# Nanobody variants against the repressor SmtB

The target is the HTH-type transcriptional repressor SmtB from Clostridia.

Target sequence: MNQDDLAVKIFKALGHPVRFKIMKFLCNGPKCVCKLNEEFEYSQANLSQHLRILKDAGLVKNEKVGLEVHYRLYNDNVKNIVDNVEKYVLDYVNNIKETGLV

Starting nanobody: EVQLLESGGGEVQPGGSLRLSCAASGFTLSLYFMSWYRQAPGKQREWVSVIYSAGSTYYAESVKGRFTISRDNAKNTLYLQMSSLRAEDTAVYYCARLDATGDGDVLASWGQGTLVTVKP

The predicted pose of the binder on its target:
């Protein structure tokens, strides 16, 4: 697998509405699986499958804290990916409508 | 049901400080672009500040260095710390959740506002 294939794997992992919301949620610090289930209950998501996909792409990591499993973003570079996408979303919207929202 | 409730407004002398709060319910605040706007008497509503889900913050030039947007995600509450207040900061301050669309629209869910008065 070359470096472009690795980059595509990362984008494919992010390219799902539920997984992108998980990434945004984790931008605010580690979360136990219980908190993730509460937040994503209404999305009809298979949460464990989505978390596995994100972990396999190197975007999140987990640890046991007592009897709980906690998830977090792998590092600050991953947080910056989410942040840059969000910045571009507002740039995109502003450019299409020529609004000055931000 | 999306609800935003601002508080913390009041009267203050020039150079003073206030902290505005916005309690959010019906949604997870950290999953959205959250923003403060203000409207001075007889003027159009203007953007003040925004915080992104990842935590980056941006400010209108007129408030840079004096205002700080922040949030407490455990309390689902947005804040605006205002310092070095000036008479031109007198306005009703609104908390807003922004929903950007692929059509280039930004839809806002507004709070009721809280009045800040800086005495001349």
């Amino acid at each position: 697998m070359n470096q472009d294939d690795l980059a595509v794997k990362i984008f494919k992992a992010l390219g799902h509405p539920v997984r992108f919301k998980i990434m945004k949620f984790l931008c605010n610090g580690p979360k136990c699986v219980c908190k993730l289930n509460e937040e994503f209950e209404y999305s009809q998501a298979n949460l464990s499958q989505h978390l596995r996909i994100l972990k396999d792409a190197g975007l999140v990591k987990n640890e046991k804290v007592g009897l709980e499993v906690h998830y977090r973003l792998y590092n600050d570079n991953v947080k910056n990916i989410v942040d840059n996408v969000e910045k571009y979303v507002l740039d995109y919207v502003n450019n299409i409508k020529e609004t000055g929202l931000v | 049901e999306v609800q935003l409730l601002e508080s913390g407004g009041g009267e203050v002398q020039p150079g003073g400080s206030l902290r505005l709060s916005c309690a959010a319910s019906g949604f997870t605040l950290s999953l959205y672009f959250m923003s403060w706007y203000r409207q001075a008497p007889g003027k159009q509503r203007e953007w003040v500040s925004v915080i992104y889900s990842a935590g980056s913050t941006y400010y209108a030039e007129s408030v840079k260095g004096r205002f700080t947007i922040s949030r407490d995600n455990a309390k689902n509450t947005l804040y605006l710390q205002m310092s070095s207040l000036r008479a031109e900061d007198t306005a009703v301050y609104y908390c807003a959740r922004l929903d950007a669309t692929g059509d280039g629209d930004v839809l806002a869910s507004w709070g009721q506002g809280t009045l800040v008065t800086v005495k001349p």

All structures and binding changes come from a prediction model's view of each variant's interface, not from measurement.

## CDR2 and CDR3

The first design places A54Y in CDR2 of the starting nanobody, which serves as the parent until a variant outranks it. A54 rests against target D83 and forms a backbone hydrogen bond with target E86. The mutation is predicted to weaken binding sharply. The model finds no reliable pose, possibly because a tyrosine ring cannot fit where the loop lies so close to the target helix.

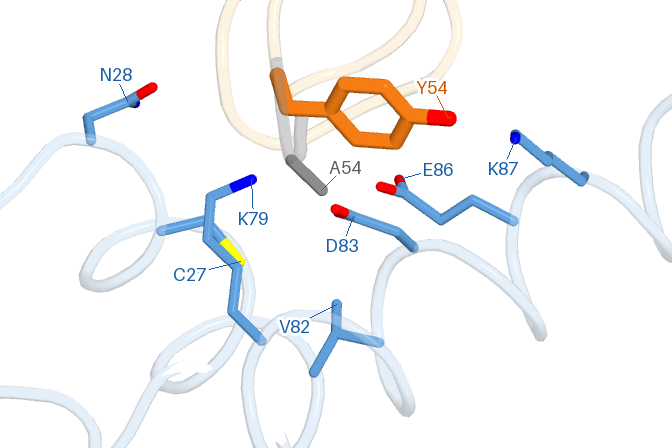
A54Y near target V82, D83 and E86, with the old side chain in gray, the new one in orange and target residues in blue. Throughout, dashed lines are the polar contacts of just the one model drawn; the text follows the consensus of the predictions, so the two can differ.

In CDR3, V106P replaces a valine that contacts target V93. Predicted binding weakens, and the valine stays. The complex is too uncertain to assign new contacts, but proline restricts the backbone and lacks an amide hydrogen, so it may distort the loop.

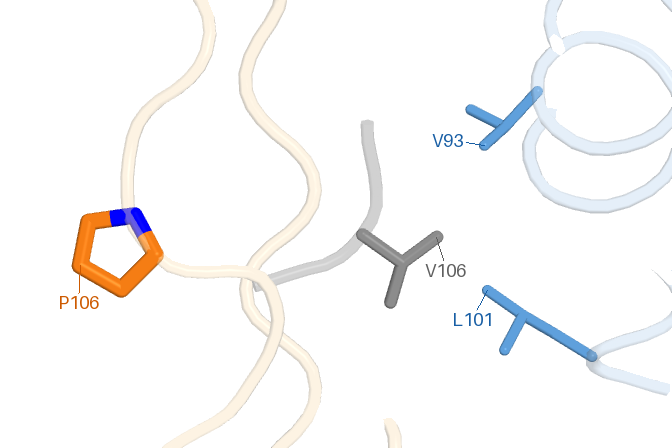
V106P, laid onto the parent's pose, with target V93 and L101.

Y52L exchanges a CDR2 tyrosine that lies against target E86, K87 and L90. This design is predicted to strengthen binding greatly and becomes the parent. L52 still touches E86 and K87, while binder Y58 takes up the contact with L90. Binder T28 loses its packing against target E39, as does binder W47 against target V102. The smaller leucine may let CDR2 settle more comfortably on the helix.

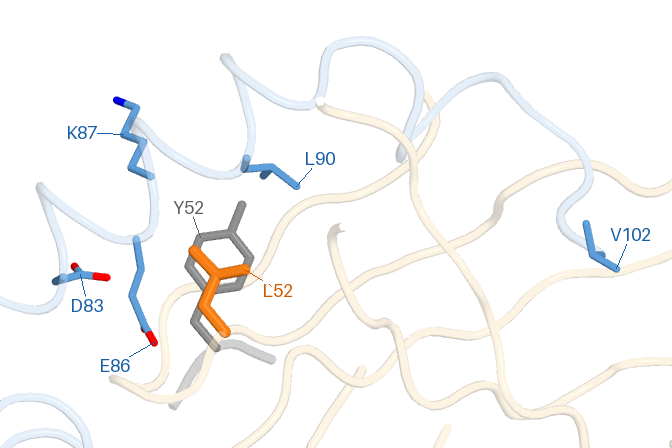
Y52L beside target E86, K87 and L90.

G104S adds a small polar side chain to CDR3, where the glycine only grazes target V93. Binding is predicted to stay about the same, so the mutation is not kept. S104 brushes target K97 and T99, and binder W47 gains contacts with target L101 and V102, including a hydrogen bond to the L101 backbone. These additions at the target's C-terminal end apparently contribute little.

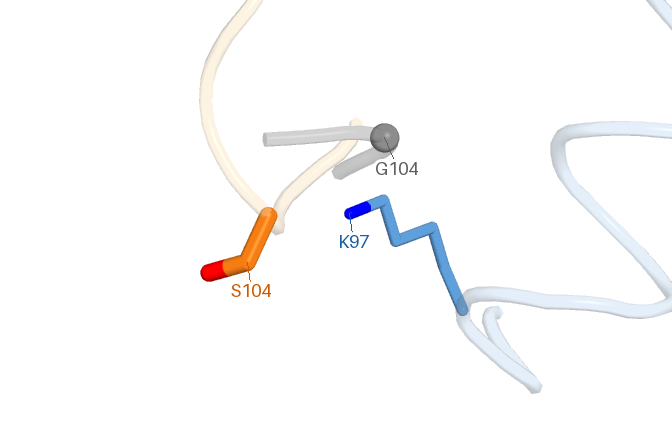
G104S near target K97, with the parent laid onto the new pose.

Also in CDR3, L98M alters a leucine that leans on target I96. The model predicts essentially unchanged binding, and L98 remains. Methionine reaches target V102 instead, which suggests an even trade between hydrophobic contacts.

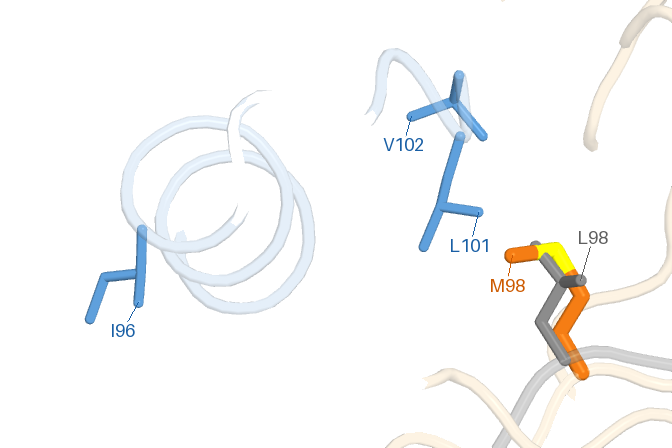
L98M with target I96, L101 and V102.

## CDR1 and CDR2 along the target helices

F33N changes the CDR1 phenylalanine that covers target E86, V89 and L90. A large loss of binding is predicted. No dependable pose emerges; a short, polar amide is probably a poor substitute for a ring on this largely nonpolar patch.

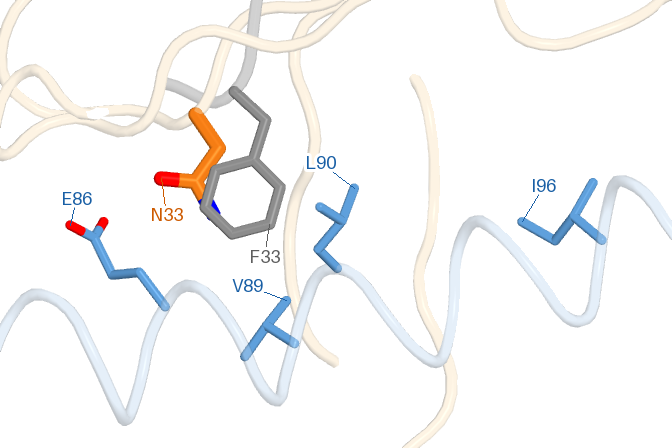
F33N facing target E86, V89 and L90.

Binder T28 touches target F25 and hydrogen-bonds to target E39, and the next design carries T28D. It is predicted to weaken binding and is set aside. The aspartate sits close to E39, so repulsion between carboxylates likely takes the place of a favorable hydroxyl interaction.

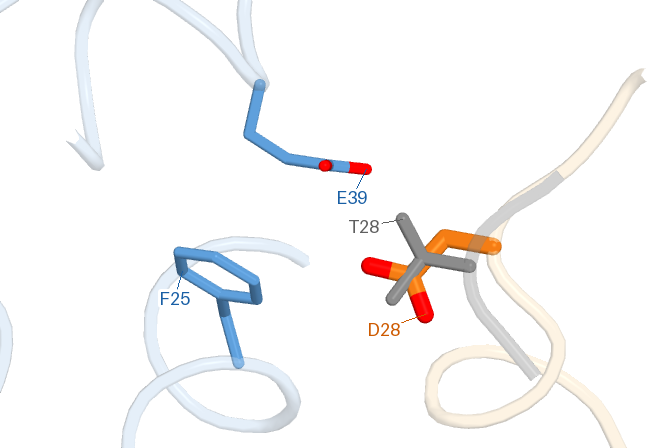
T28D beside target F25 and E39.

A54R returns to the CDR2 alanine, which in this parent contacts target V82 and D83 and retains its backbone hydrogen bond with target E86. Predicted binding falls steeply. The model cannot place this variant with confidence. Although arginine would complement the nearby acids in charge, its size probably outweighs any attraction.

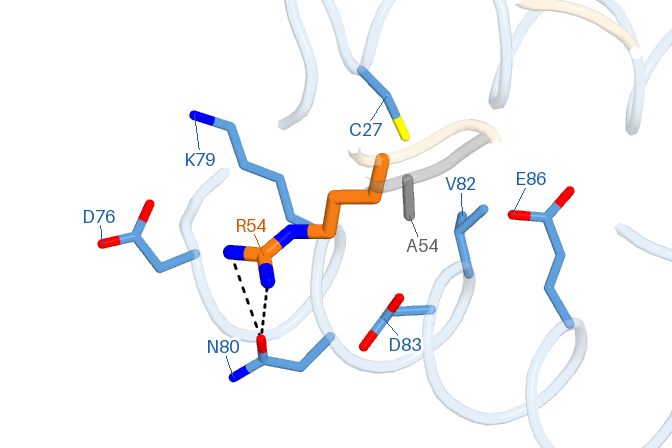
A54R among target K79, V82, D83 and E86.

L52E puts a carboxylate where the binder's leucine meets target E86 and K87. The mutation is predicted to weaken binding severely, and L52 is retained. Its new contacts are uncertain. Glutamate could in principle pair with K87, but repulsion from E86 and the cost of burying a charge may dominate.

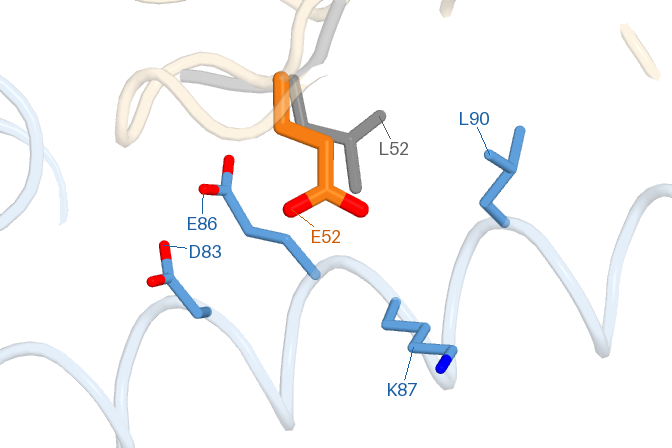
L52E with target D83, E86, K87 and L90.

With A54F, a nonpolar ring replaces the binder methyl group next to target V82 and D83. Binding is expected to be far weaker than the parent's. F54 touches target K24, C27, K79, V82, D83 and E86, so a broader set of contacts need not mean a better fit. Together with the tyrosine and arginine results, this points to bulk as the shared problem.

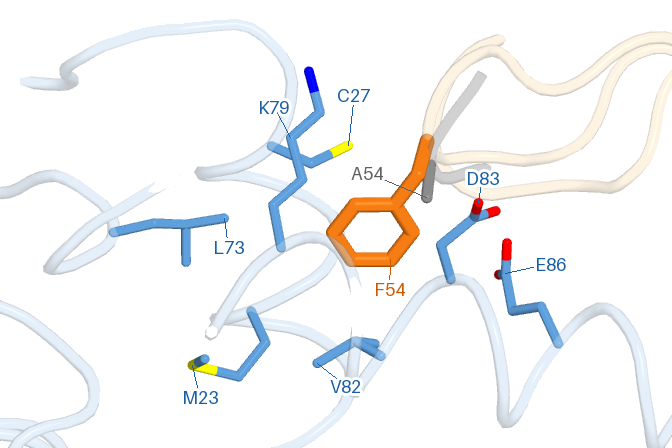
A54F among target C27, K79, V82, D83 and E86.

In CDR1, S30H replaces a serine that hydrogen-bonds to target N28. Predicted binding hardly moves, and the parent stands. Histidine preserves that bond and also lies against target F25 and N28, suggesting that the site has room for a ring but gains little from one.

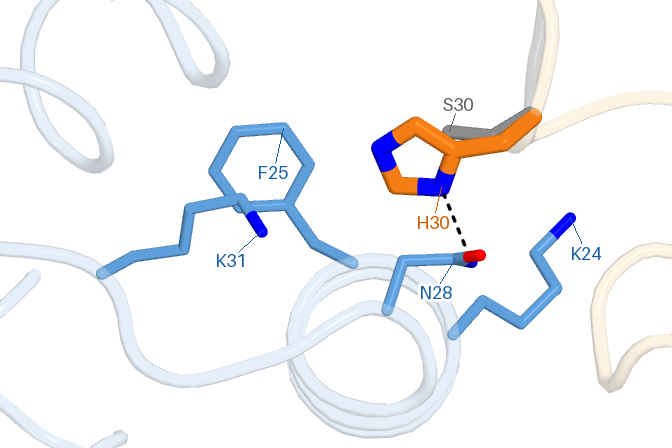
S30H near target K24, F25 and N28.

S30T adds a methyl group to the same serine, the hydrogen-bond partner of target N28. This too leaves predicted binding about level and is not carried forward. Threonine touches N28 without the hydrogen bond, while binder S53 gains a backbone hydrogen bond with N28 and binder V106 loses contact with target L101. The bond from position 30 appears dispensable.

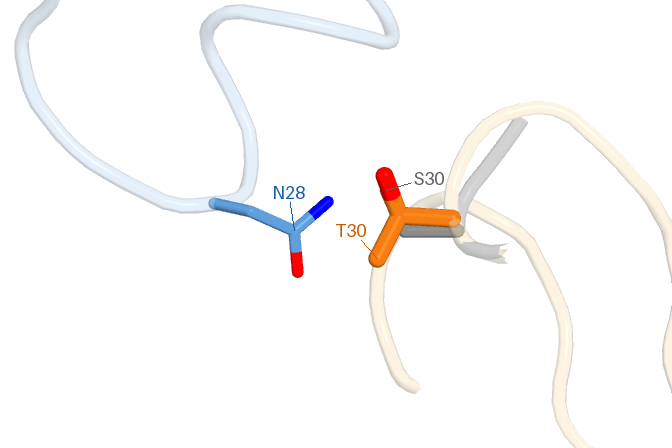
S30T next to target N28.

S53D alters a CDR2 serine that contacts target K24 and holds target E86 through both backbone and side-chain hydrogen bonds. The design is predicted to weaken binding markedly. It yields no trustworthy pose, but an aspartate would be unable to donate the hydroxyl's hydrogen bond and would probably repel E86.

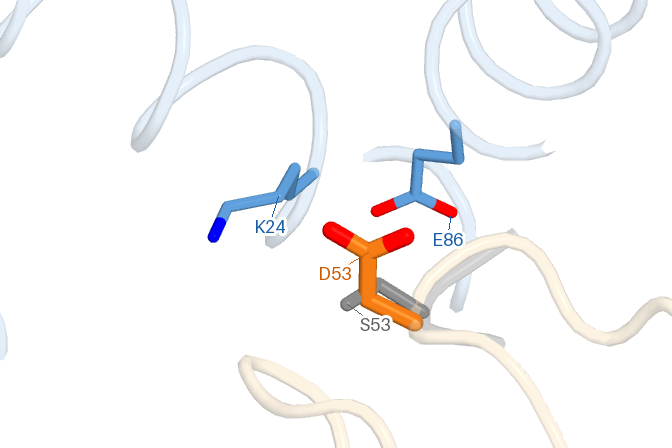
S53D, laid onto the parent's pose, with target K24 and E86.

F33R substitutes a long, cationic side chain for the binder ring on target E86, V89 and L90. Much weaker binding is predicted. R33 keeps L90 and reaches target V102 but gives up E86 and V89. Binder S35 and Y37 gain hydrogen bonds to the V102 backbone, and binder W47 also touches that residue. As with asparagine, the likely cost is the lost aromatic packing, which contacts at the chain end do not seem to repay.

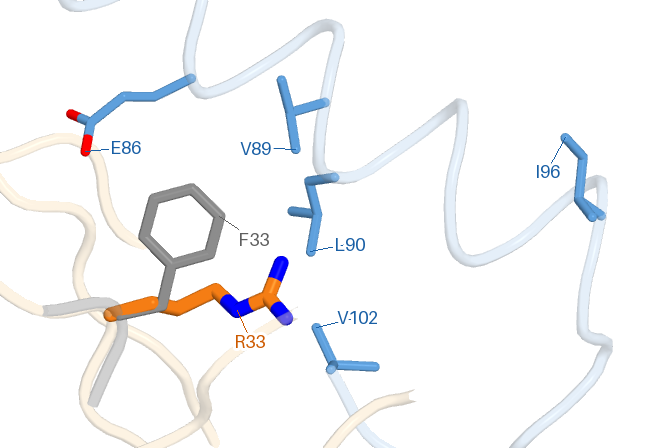
F33R with target E86, V89, L90 and V102.

L31D changes a CDR1 leucine nestled among target K21, K24, F25 and E39, with a backbone hydrogen bond to K24. The mutation is predicted to weaken binding substantially. The model settles on no clear arrangement. Leucine probably suits the F25 ring and the aliphatic stems of the lysines, whereas aspartate offers little nonpolar surface and brings a like charge toward E39.

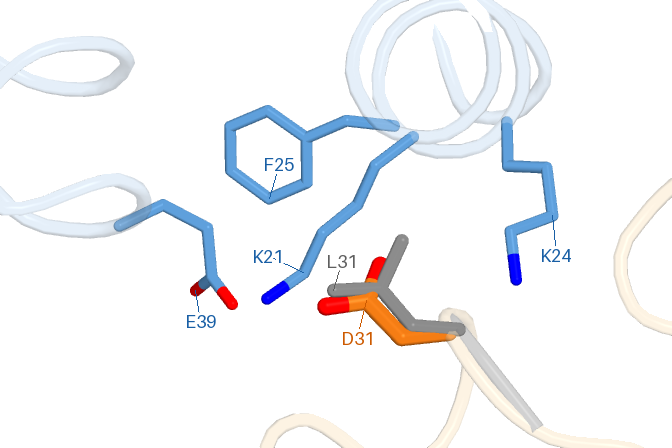
L31D, laid onto the parent's pose, among target K21, K24, F25 and E39.

L52F puts an aromatic ring back where the binder's leucine contacts target E86 and K87. The predicted effect is weaker binding, so leucine stays. F52 keeps both contacts and extends to target L90, as the original tyrosine does, and binder A54 gains contact with target K79. Because both aromatic residues rank below leucine, ring size or shape seems to matter, and not only the tyrosine hydroxyl.

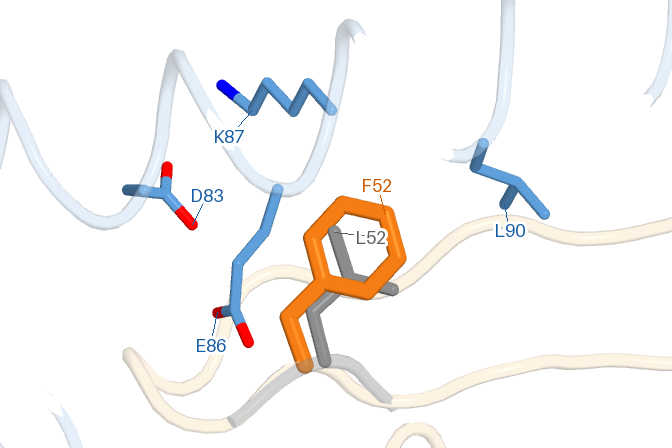
L52F beside target E86, K87 and L90.

## CDR3 and CDR1

G102L adds a branched side chain at a CDR3 glycine that has no consistent contact with the target. It is predicted to strengthen binding, and this design, which also carries Y52L, becomes the parent. L102 likewise has no stable target partner, and binder S30 loses its hydrogen bond to target N28. The contacts do not explain the gain, although an effect on loop conformation is possible.

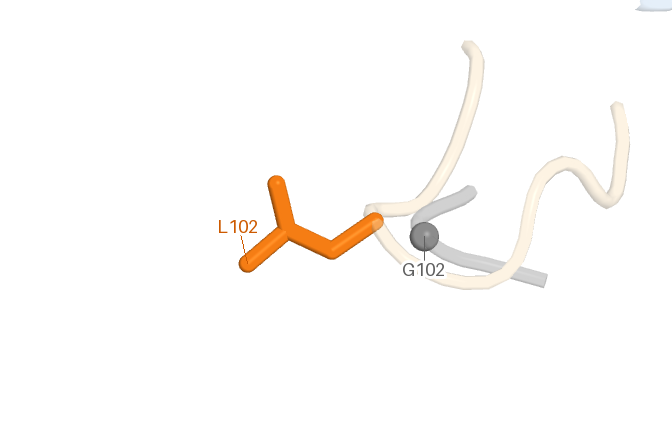
G102L in CDR3, with no target residue close enough to be drawn.

L31W enlarges the binder leucine that sits among target K21, K24, F25 and E39. Relative to the new parent, predicted binding weakens greatly, and L31 is kept. Tryptophan retains those contacts and the backbone hydrogen bond with K24, reaches target F40 and hydrogen-bonds to E39, but the pose shifts. Binder W47 moves from target K97 to L101 and V102, and binder D105 forms a salt bridge with K97. Meanwhile, binder T28 loses its hydrogen bond to E39 and binder Y58 leaves target L90. The indole may fit only by displacing the nanobody from a better position.

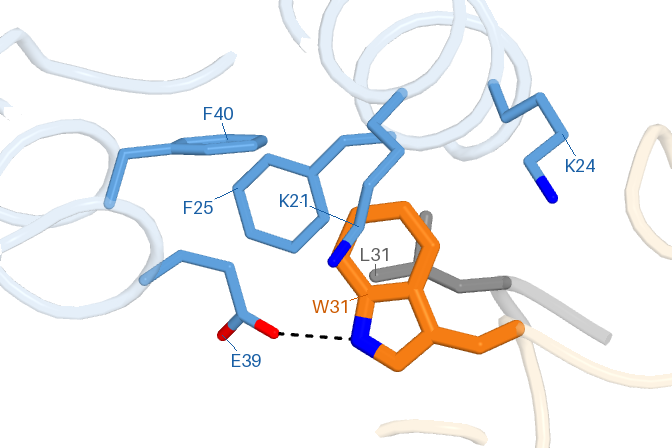
L31W among target K21, K24, F25, E39 and F40.

## The interface as a whole

The best design combines Y52L and G102L. It is predicted to bind far more strongly than the starting nanobody, and its interface is modelled with moderate confidence.

Final nanobody: EVQLLESGGGEVQPGGSLRLSCAASGFTLSLYFMSWYRQAPGKQREWVSVILSAGSTYYAESVKGRFTISRDNAKNTLYLQMSSLRAEDTAVYYCARLDATLDGDVLASWGQGTLVTVKP

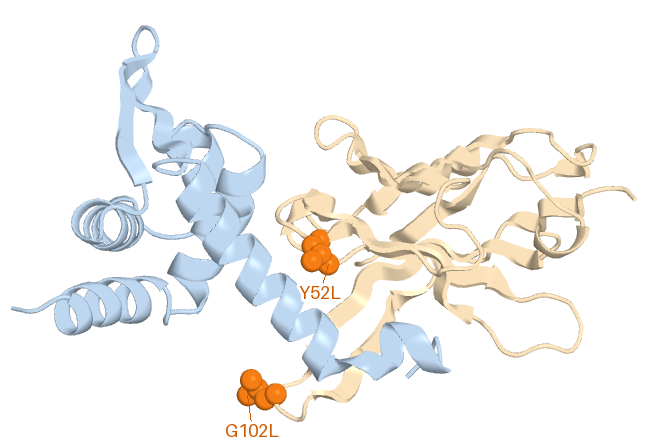
The final complex, with the target in pale blue, the binder in pale orange and the side chains that differ from the start as orange spheres.

The predictions favor a binder whose CDR1 and CDR2 fit closely against the target helices. In CDR1, they prefer phenylalanine at 33 over target E86, V89 and L90, a medium-sized leucine at 31 beside target K24 and F25, and a neutral hydrogen-bond donor at 28 for target E39. In CDR2, they prefer leucine to an aromatic residue at 52, serine at 53 to bond with target E86, and a side chain as small as alanine at 54. In CDR3, they favor valine over proline at 106, against target V93, and leucine over glycine at 102 for reasons that remain unclear. Binder positions 30, 98 and 104 tolerate the mutations tried.

The changes to avoid, according to the predictions, are acidic residues at binder positions 28, 31, 52 and 53, all near target E39 or E86; polar or charged replacements for the ring at 33; and added bulk at 31 or 54, even when it brings new contacts.